Engineer: The site on this DUF551 domain-containing protein mixes greasy side chains with charged ones, across helix, strand and loop. How does a nanobody cover the hydrophobic patches without burying a charge unpaired?

The target sequence: MSQLDWMSGDTKPDRQGYYETRYDTGCTAITLYSVLGWMPVKTPGNMVSWRPLPPAVEKEEAERHIQELRAAQSHIPMDY

The starting nanobody: QVQLVETGGGSVQAGDSLTLSCAASERISGVVVIGWYRQVPGKEREPVAALMTSDGSTNYADSVEGRFTISRDNAKNTMYLRMSSLKPEDTAVYYCAAVRIDPGLHFNSYWGQGTQVTVSS

Modelled complex:
Amino acid sequence: MSQLDWMSGDTKPDRQGYYETRYDTGCTAITLYSVLGWMPVKTPGNMVSWRPLPPAVEKEEAERHIQELRAAQSHIPMDY
Amino acid sequence: QVQLVETGGGSVQAGDSLTLSCAASERISGVVVIGWYRQVPGKEREPVAALMTSDGSTNYADSVEGRFTISRDNAKNTMYLRMSSLKPEDTAVYYCAAVRIDPGLHFNSYWGQGTQVTVSS
């Protein structure tokens, strides 16, 4: 089901992935939810709701995240 | 298969500090998140601390913020949880975790076998 209804921030997604999150400031962000919970974002405020992303948008975000990781490795002498 | 091994647990008094270590048996490529969770018998698992590997940003459970610090040493394939101002409520089995993303939006998670932390009042 591809509905984009906002879920309460008191609930949790049923799978790891990237979600749109909305904050009490009115801002939104794309945020990773993992087995370690919601990952940090630089958006001010407390998260109040979240919703699924369209599959293509989620895939793009995952690819962007991996590229960010590779860029960080190019500044640090480590293999990732 | 990659294995994570926690060390550094033990019994301490309230107010003490402990540092937990988590070593990977080999380097894991594509890890996007590392962190710690804990479990008290009869309770749900509680995420404790997480670190985004791409930019080093961190998140902590409200119950430990200001007292616990996650860090890593990538050269040693090791992450750490420095726990200070320990309380009896911190008594739990602590597990380290790593989350890898593979192409196609596939997530793989790794956990250790846990290390016991006991805090006496």

Analyst: That depends on the position, so take the substitutions in turn. All structures and outcomes here are computed, and none is measured. Numbering runs sequentially along each chain, with no antibody scheme.

Engineer: In the binder's CDR2, S54 rests against the target's E68. What does S54D do?

Analyst: Predicted affinity holds steady. D54 hydrogen-bonds to the target's H65 but brings a negative charge near E68, and the effects may cancel.

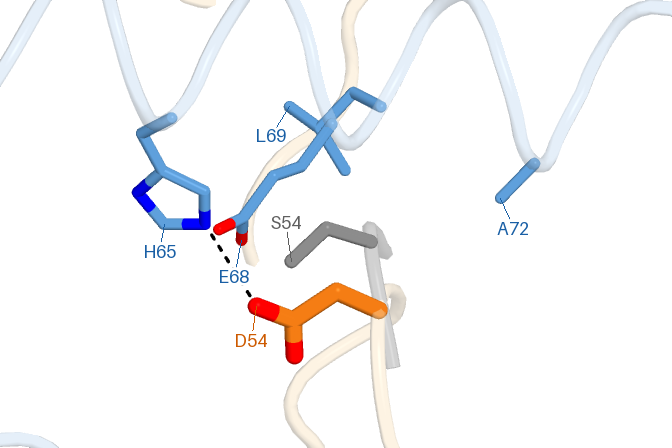
S54D beside target H65, E68 and L69, with the old side chain gray, the new one orange and target residues blue. Each close-up shows one of several predicted models, with close polar atoms joined by dashes; the text counts only contacts that most of the models share.

Engineer: And S54G, removing the side chain that meets E68?

Analyst: Again, predicted affinity is level. Glycine only grazes the target's L69, so the serine's contact seems dispensable.

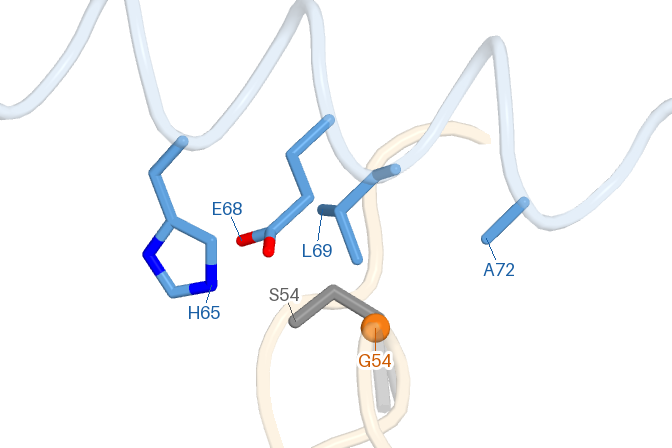
S54G with target H65, E68 and L69.

Engineer: Binder S57, also in CDR2, lies on the target's P40. What about S57R?

Analyst: It leaves predicted affinity about the same. Arginine keeps P40 and reaches the target's K42, where like charges may offset the added contact.

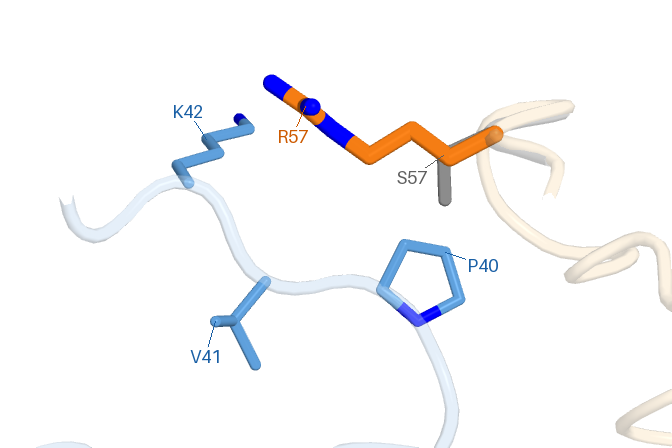
S57R with target P40, V41 and K42.

Engineer: Next door, T58 only brushes P40. Does T58Q matter?

Analyst: Not to predicted affinity. Glutamine is just as peripheral, its extra length finding no new partner.

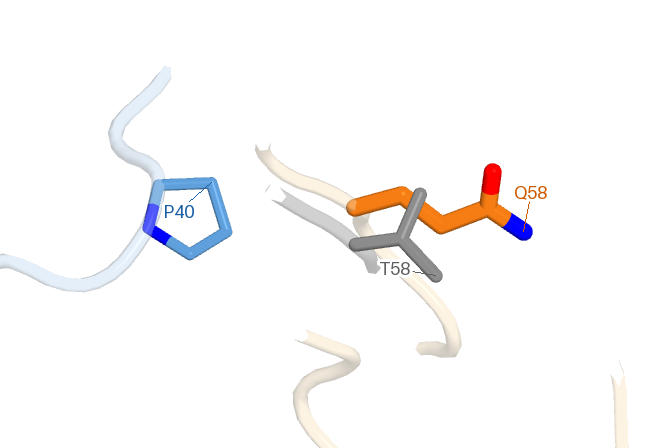
T58Q with target P40.

Engineer: A50 in CDR2 sits against the target's M39. How does A50L fare?

Analyst: Predicted affinity stays put. Leucine meets the target's L36 and P40 instead, and the binder's Y37 engages L36, but its N59 loses a hydrogen bond to the target's W38 backbone. The bulk apparently trades some contacts for others.

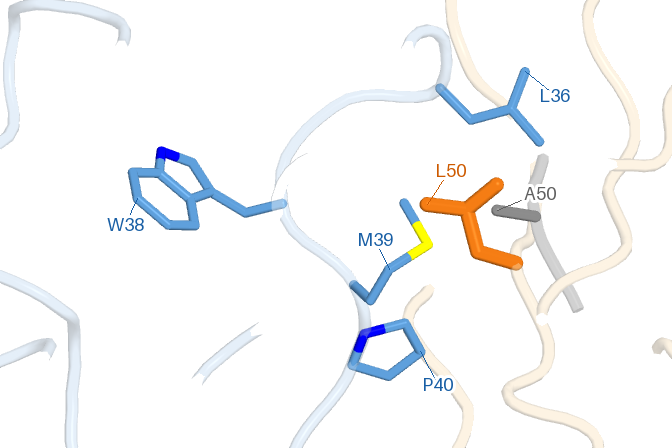
A50L with target L36, M39 and P40.

Engineer: R27 in CDR1 has no consistent partner on the target. What happens with R27W?

Analyst: There is no real shift in predicted affinity. Tryptophan reaches the target's Q73, while the binder's I101 slips off target A62, so the ring seems to bring no net benefit.

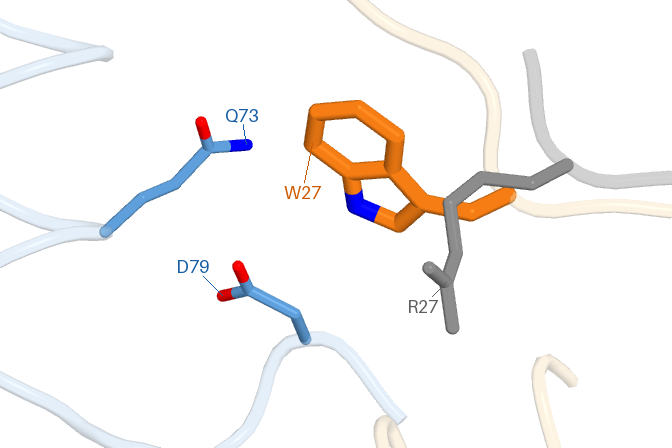
R27W with target Q73 and D79.

Engineer: G30, in the same loop, grazes the target's L69. And G30N?

Analyst: Predicted affinity increases, and this variant becomes the parent. Asparagine only skims L69 and R70. Binder Y37 gains contact with L36, but it also does so with A50L and R27W, to no advantage. The contacts don't explain this gain.

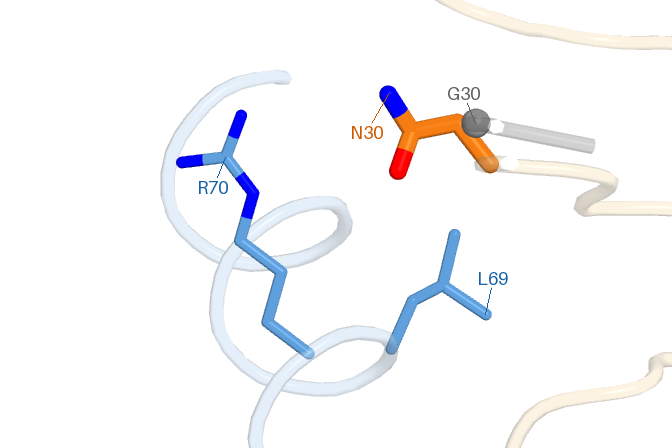
G30N with target L69 and R70.

Engineer: Binder G35 lies at the edge of the target's L36. What does G35Y bring?

Analyst: A large decrease in predicted affinity. Tyrosine reaches L36, but the binder's V33 loses that residue, A50 loses M39, and M52 loses H65. The ring probably lacks room and pushes the surfaces apart. The parent keeps glycine.

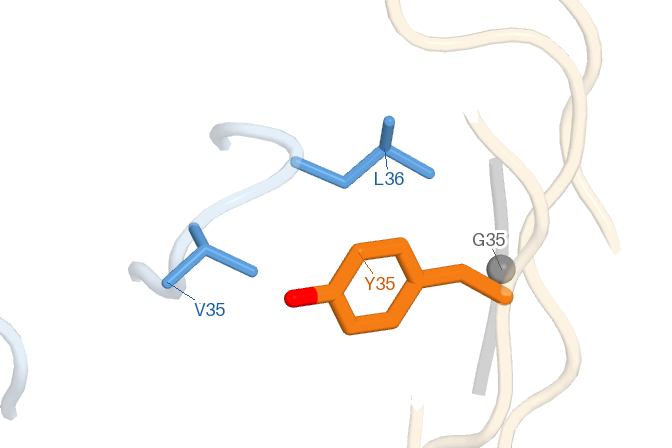
G35Y with target V35 and L36.

Engineer: In CDR3, D102 makes slight contact with the target's I66. How about D102M?

Analyst: Predicted affinity is essentially unchanged. Methionine could suit an isoleucine neighbor, but it remains just as loosely in touch.

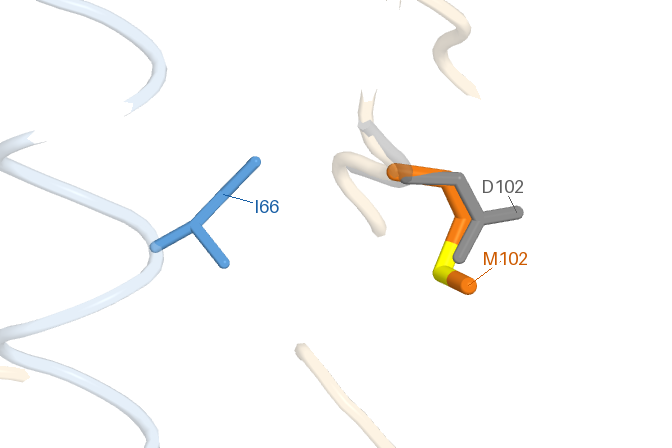
D102M with target I66.

Engineer: And D102E, keeping the charge near I66 on a longer arm?

Analyst: That is also neutral for predicted affinity. Glutamate merely brushes I66, so this position seems too marginal for either charge or length to count.

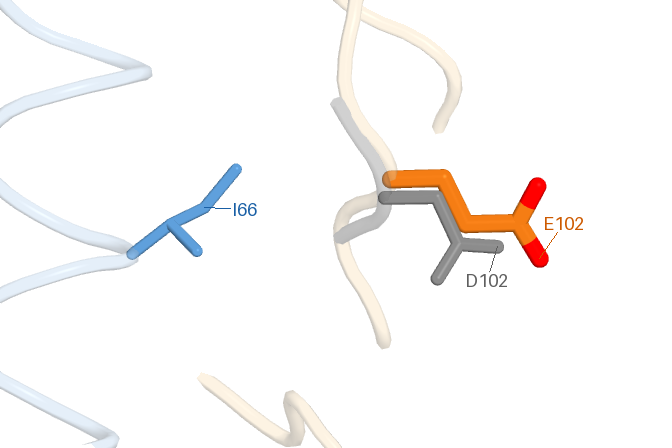
D102E with target I66.

Engineer: S54 meets E68, while I101 in CDR3 sits among the target's Y18, A62 and I66. What comes of S54V+I101L?

Analyst: The pair increases predicted affinity and is carried forward. Valine lies against H65, E68 and L69 on the target's helix, though binder V32 lets go of L69. Leucine keeps isoleucine's partners. Broader nonpolar coverage by valine or a better fit by leucine could be responsible, but neither substitution appears alone.

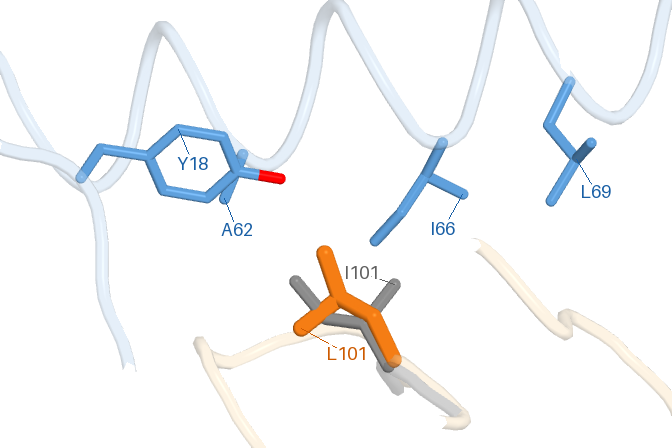
I101L with target Y18, A62 and I66.

Engineer: I34 in CDR1 hardly reaches the target's L36. What does I34L change?

Analyst: Little, as far as predicted affinity goes. Leucine is no more engaged with L36, so moving the branch seems immaterial.

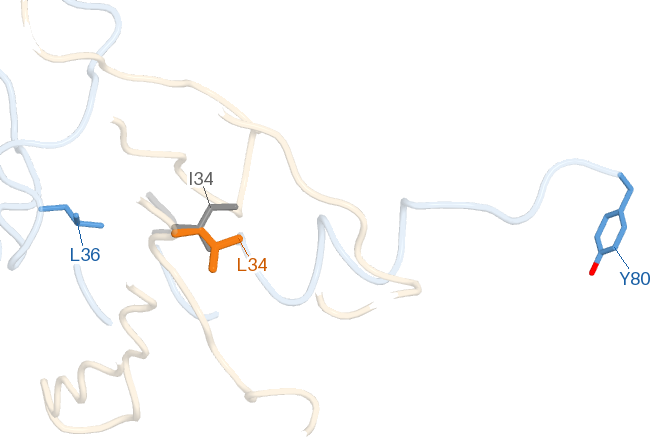
I34L with target L36 and Y80.

Engineer: T53 in CDR2 lightly touches the target's L69. What about T53P?

Analyst: Here predicted affinity increases, giving a new parent. Proline itself still only grazes L69, but binder N30 now meets I66, V32 meets L32, and A50 meets L36. Proline restricts the backbone, so it may hold CDR2 in a shape that seats the surrounding residues better.

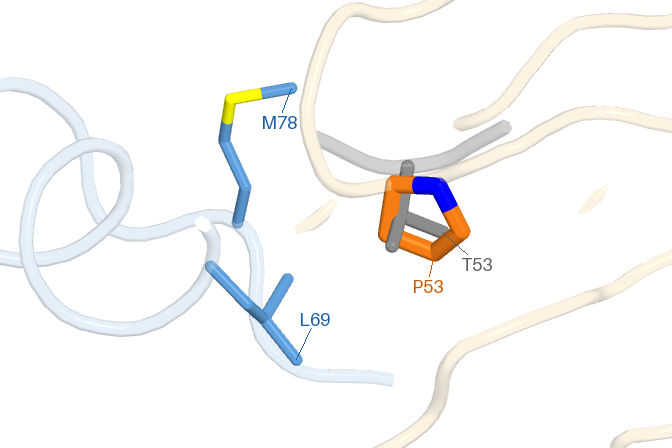
T53P with target L69 and M78.

Engineer: In this parent, R27 forms a salt bridge with the target's D79. How does R27K compare?

Analyst: Predicted affinity is comparable. Lysine keeps the charge but finds no lasting partner, and binder L105 loses the target's K59. The bridge appears to be worth little.

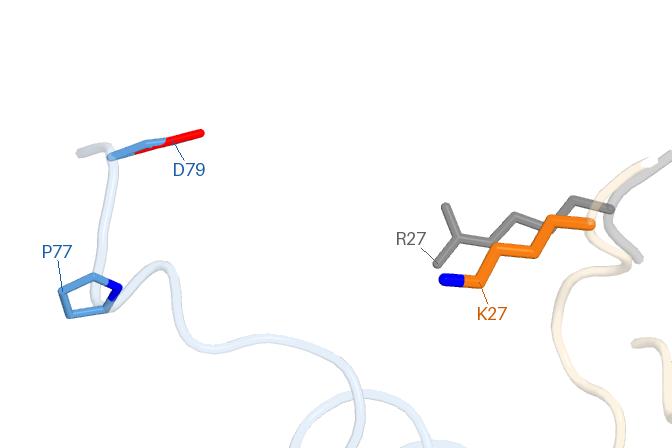
R27K with target P77 and D79.

Engineer: And R27G, which takes away the charge facing D79 altogether?

Analyst: Predicted affinity still doesn't move appreciably. Glycine makes no stable contact, which fits an exposed salt bridge that competes with water.

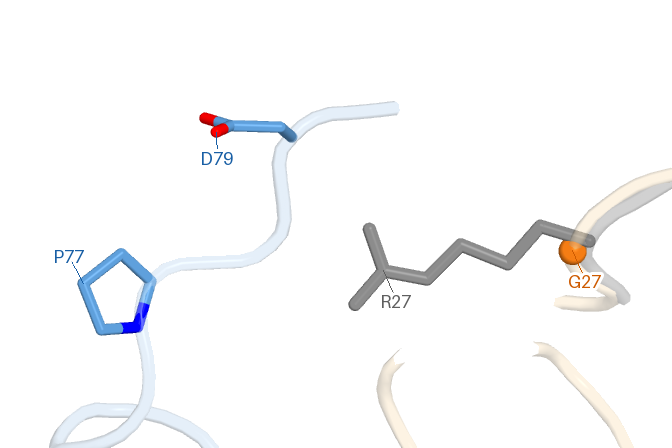
R27G with target P77 and D79.

Engineer: I34 now rests on the target's Y80. What does I34L do in this setting?

Analyst: It leaves predicted affinity near the parent's. Leucine gives up Y80 and only skims L36, and L105 again loses K59. Neither lost contact looks essential.

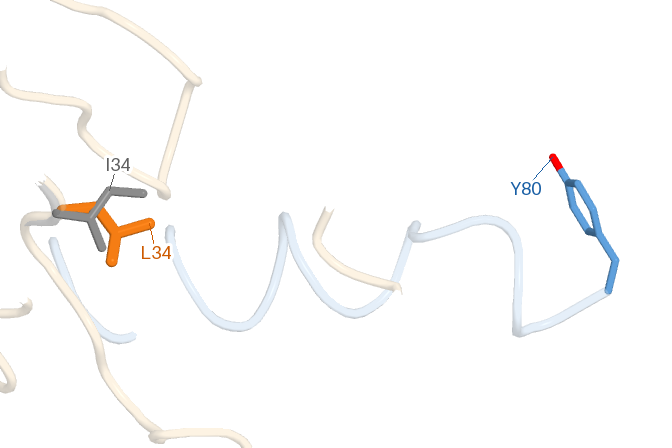
I34L with target Y80.

Engineer: V33 in CDR1 nestles against the target's L36 and M39. What follows from V33N?

Analyst: Predicted affinity decreases, so valine stays. Asparagine hydrogen-bonds to the target's S34 and keeps L36 but loses M39, while binder A50 loses L36 and L105 loses K59. The new bond probably cannot repay the cost of putting a polar amide in a greasy patch.

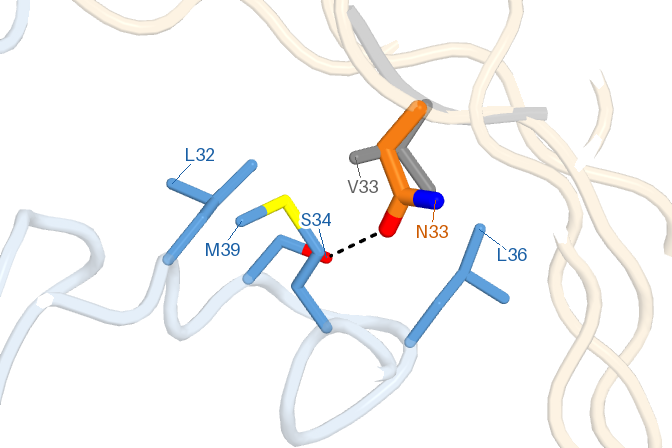
V33N with target S34, L36 and M39.

Engineer: Which design comes out best overall?

Analyst: The one carrying G30N+T53P+S54V+I101L. Its modelled interface is confident, and its predicted affinity is far above that of the start.

Its sequence: QVQLVETGGGSVQAGDSLTLSCAASERISNVVVIGWYRQVPGKEREPVAALMPVDGSTNYADSVEGRFTISRDNAKNTMYLRMSSLKPEDTAVYYCAAVRLDPGLHFNSYWGQGTQVTVSS

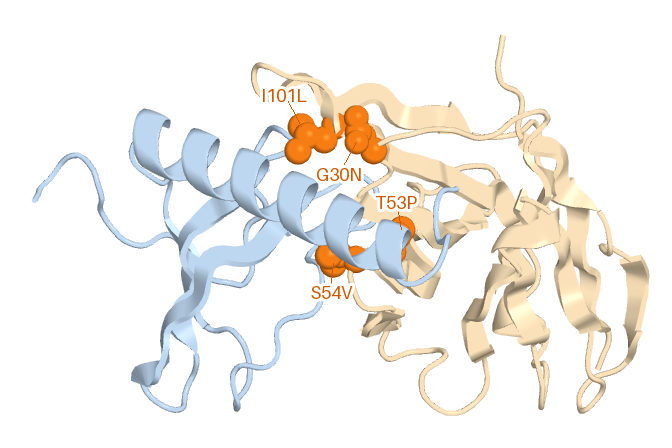
The final complex, with the target pale blue, the binder pale orange and the side chains that differ from the start as orange spheres.

Engineer: So what does this target want from a binder?

Analyst: The predictions favor compact nonpolar side chains around the target's L36 and M39. Binder V33 and A50 supply them, with Y37, P47, M52 and A97 alongside, and N59 bonding to the W38 backbone. In CDR3, L101, L105 and F107 give hydrophobic cover around the target's Y18, and S109 hydrogen-bonds to Q16, though most of these positions go unvaried. Toward the target's helix, the predictions favor asparagine at binder position 30, proline at 53, and valine at 54 together with leucine at 101.

They show no reward for the substitutions at 27, 34, 57, 58 or 102, or for more bulk at 50. What they disfavor is a large ring at 35 or a polar amide at 33, both of which disturb the packing around the target's L36 and M39.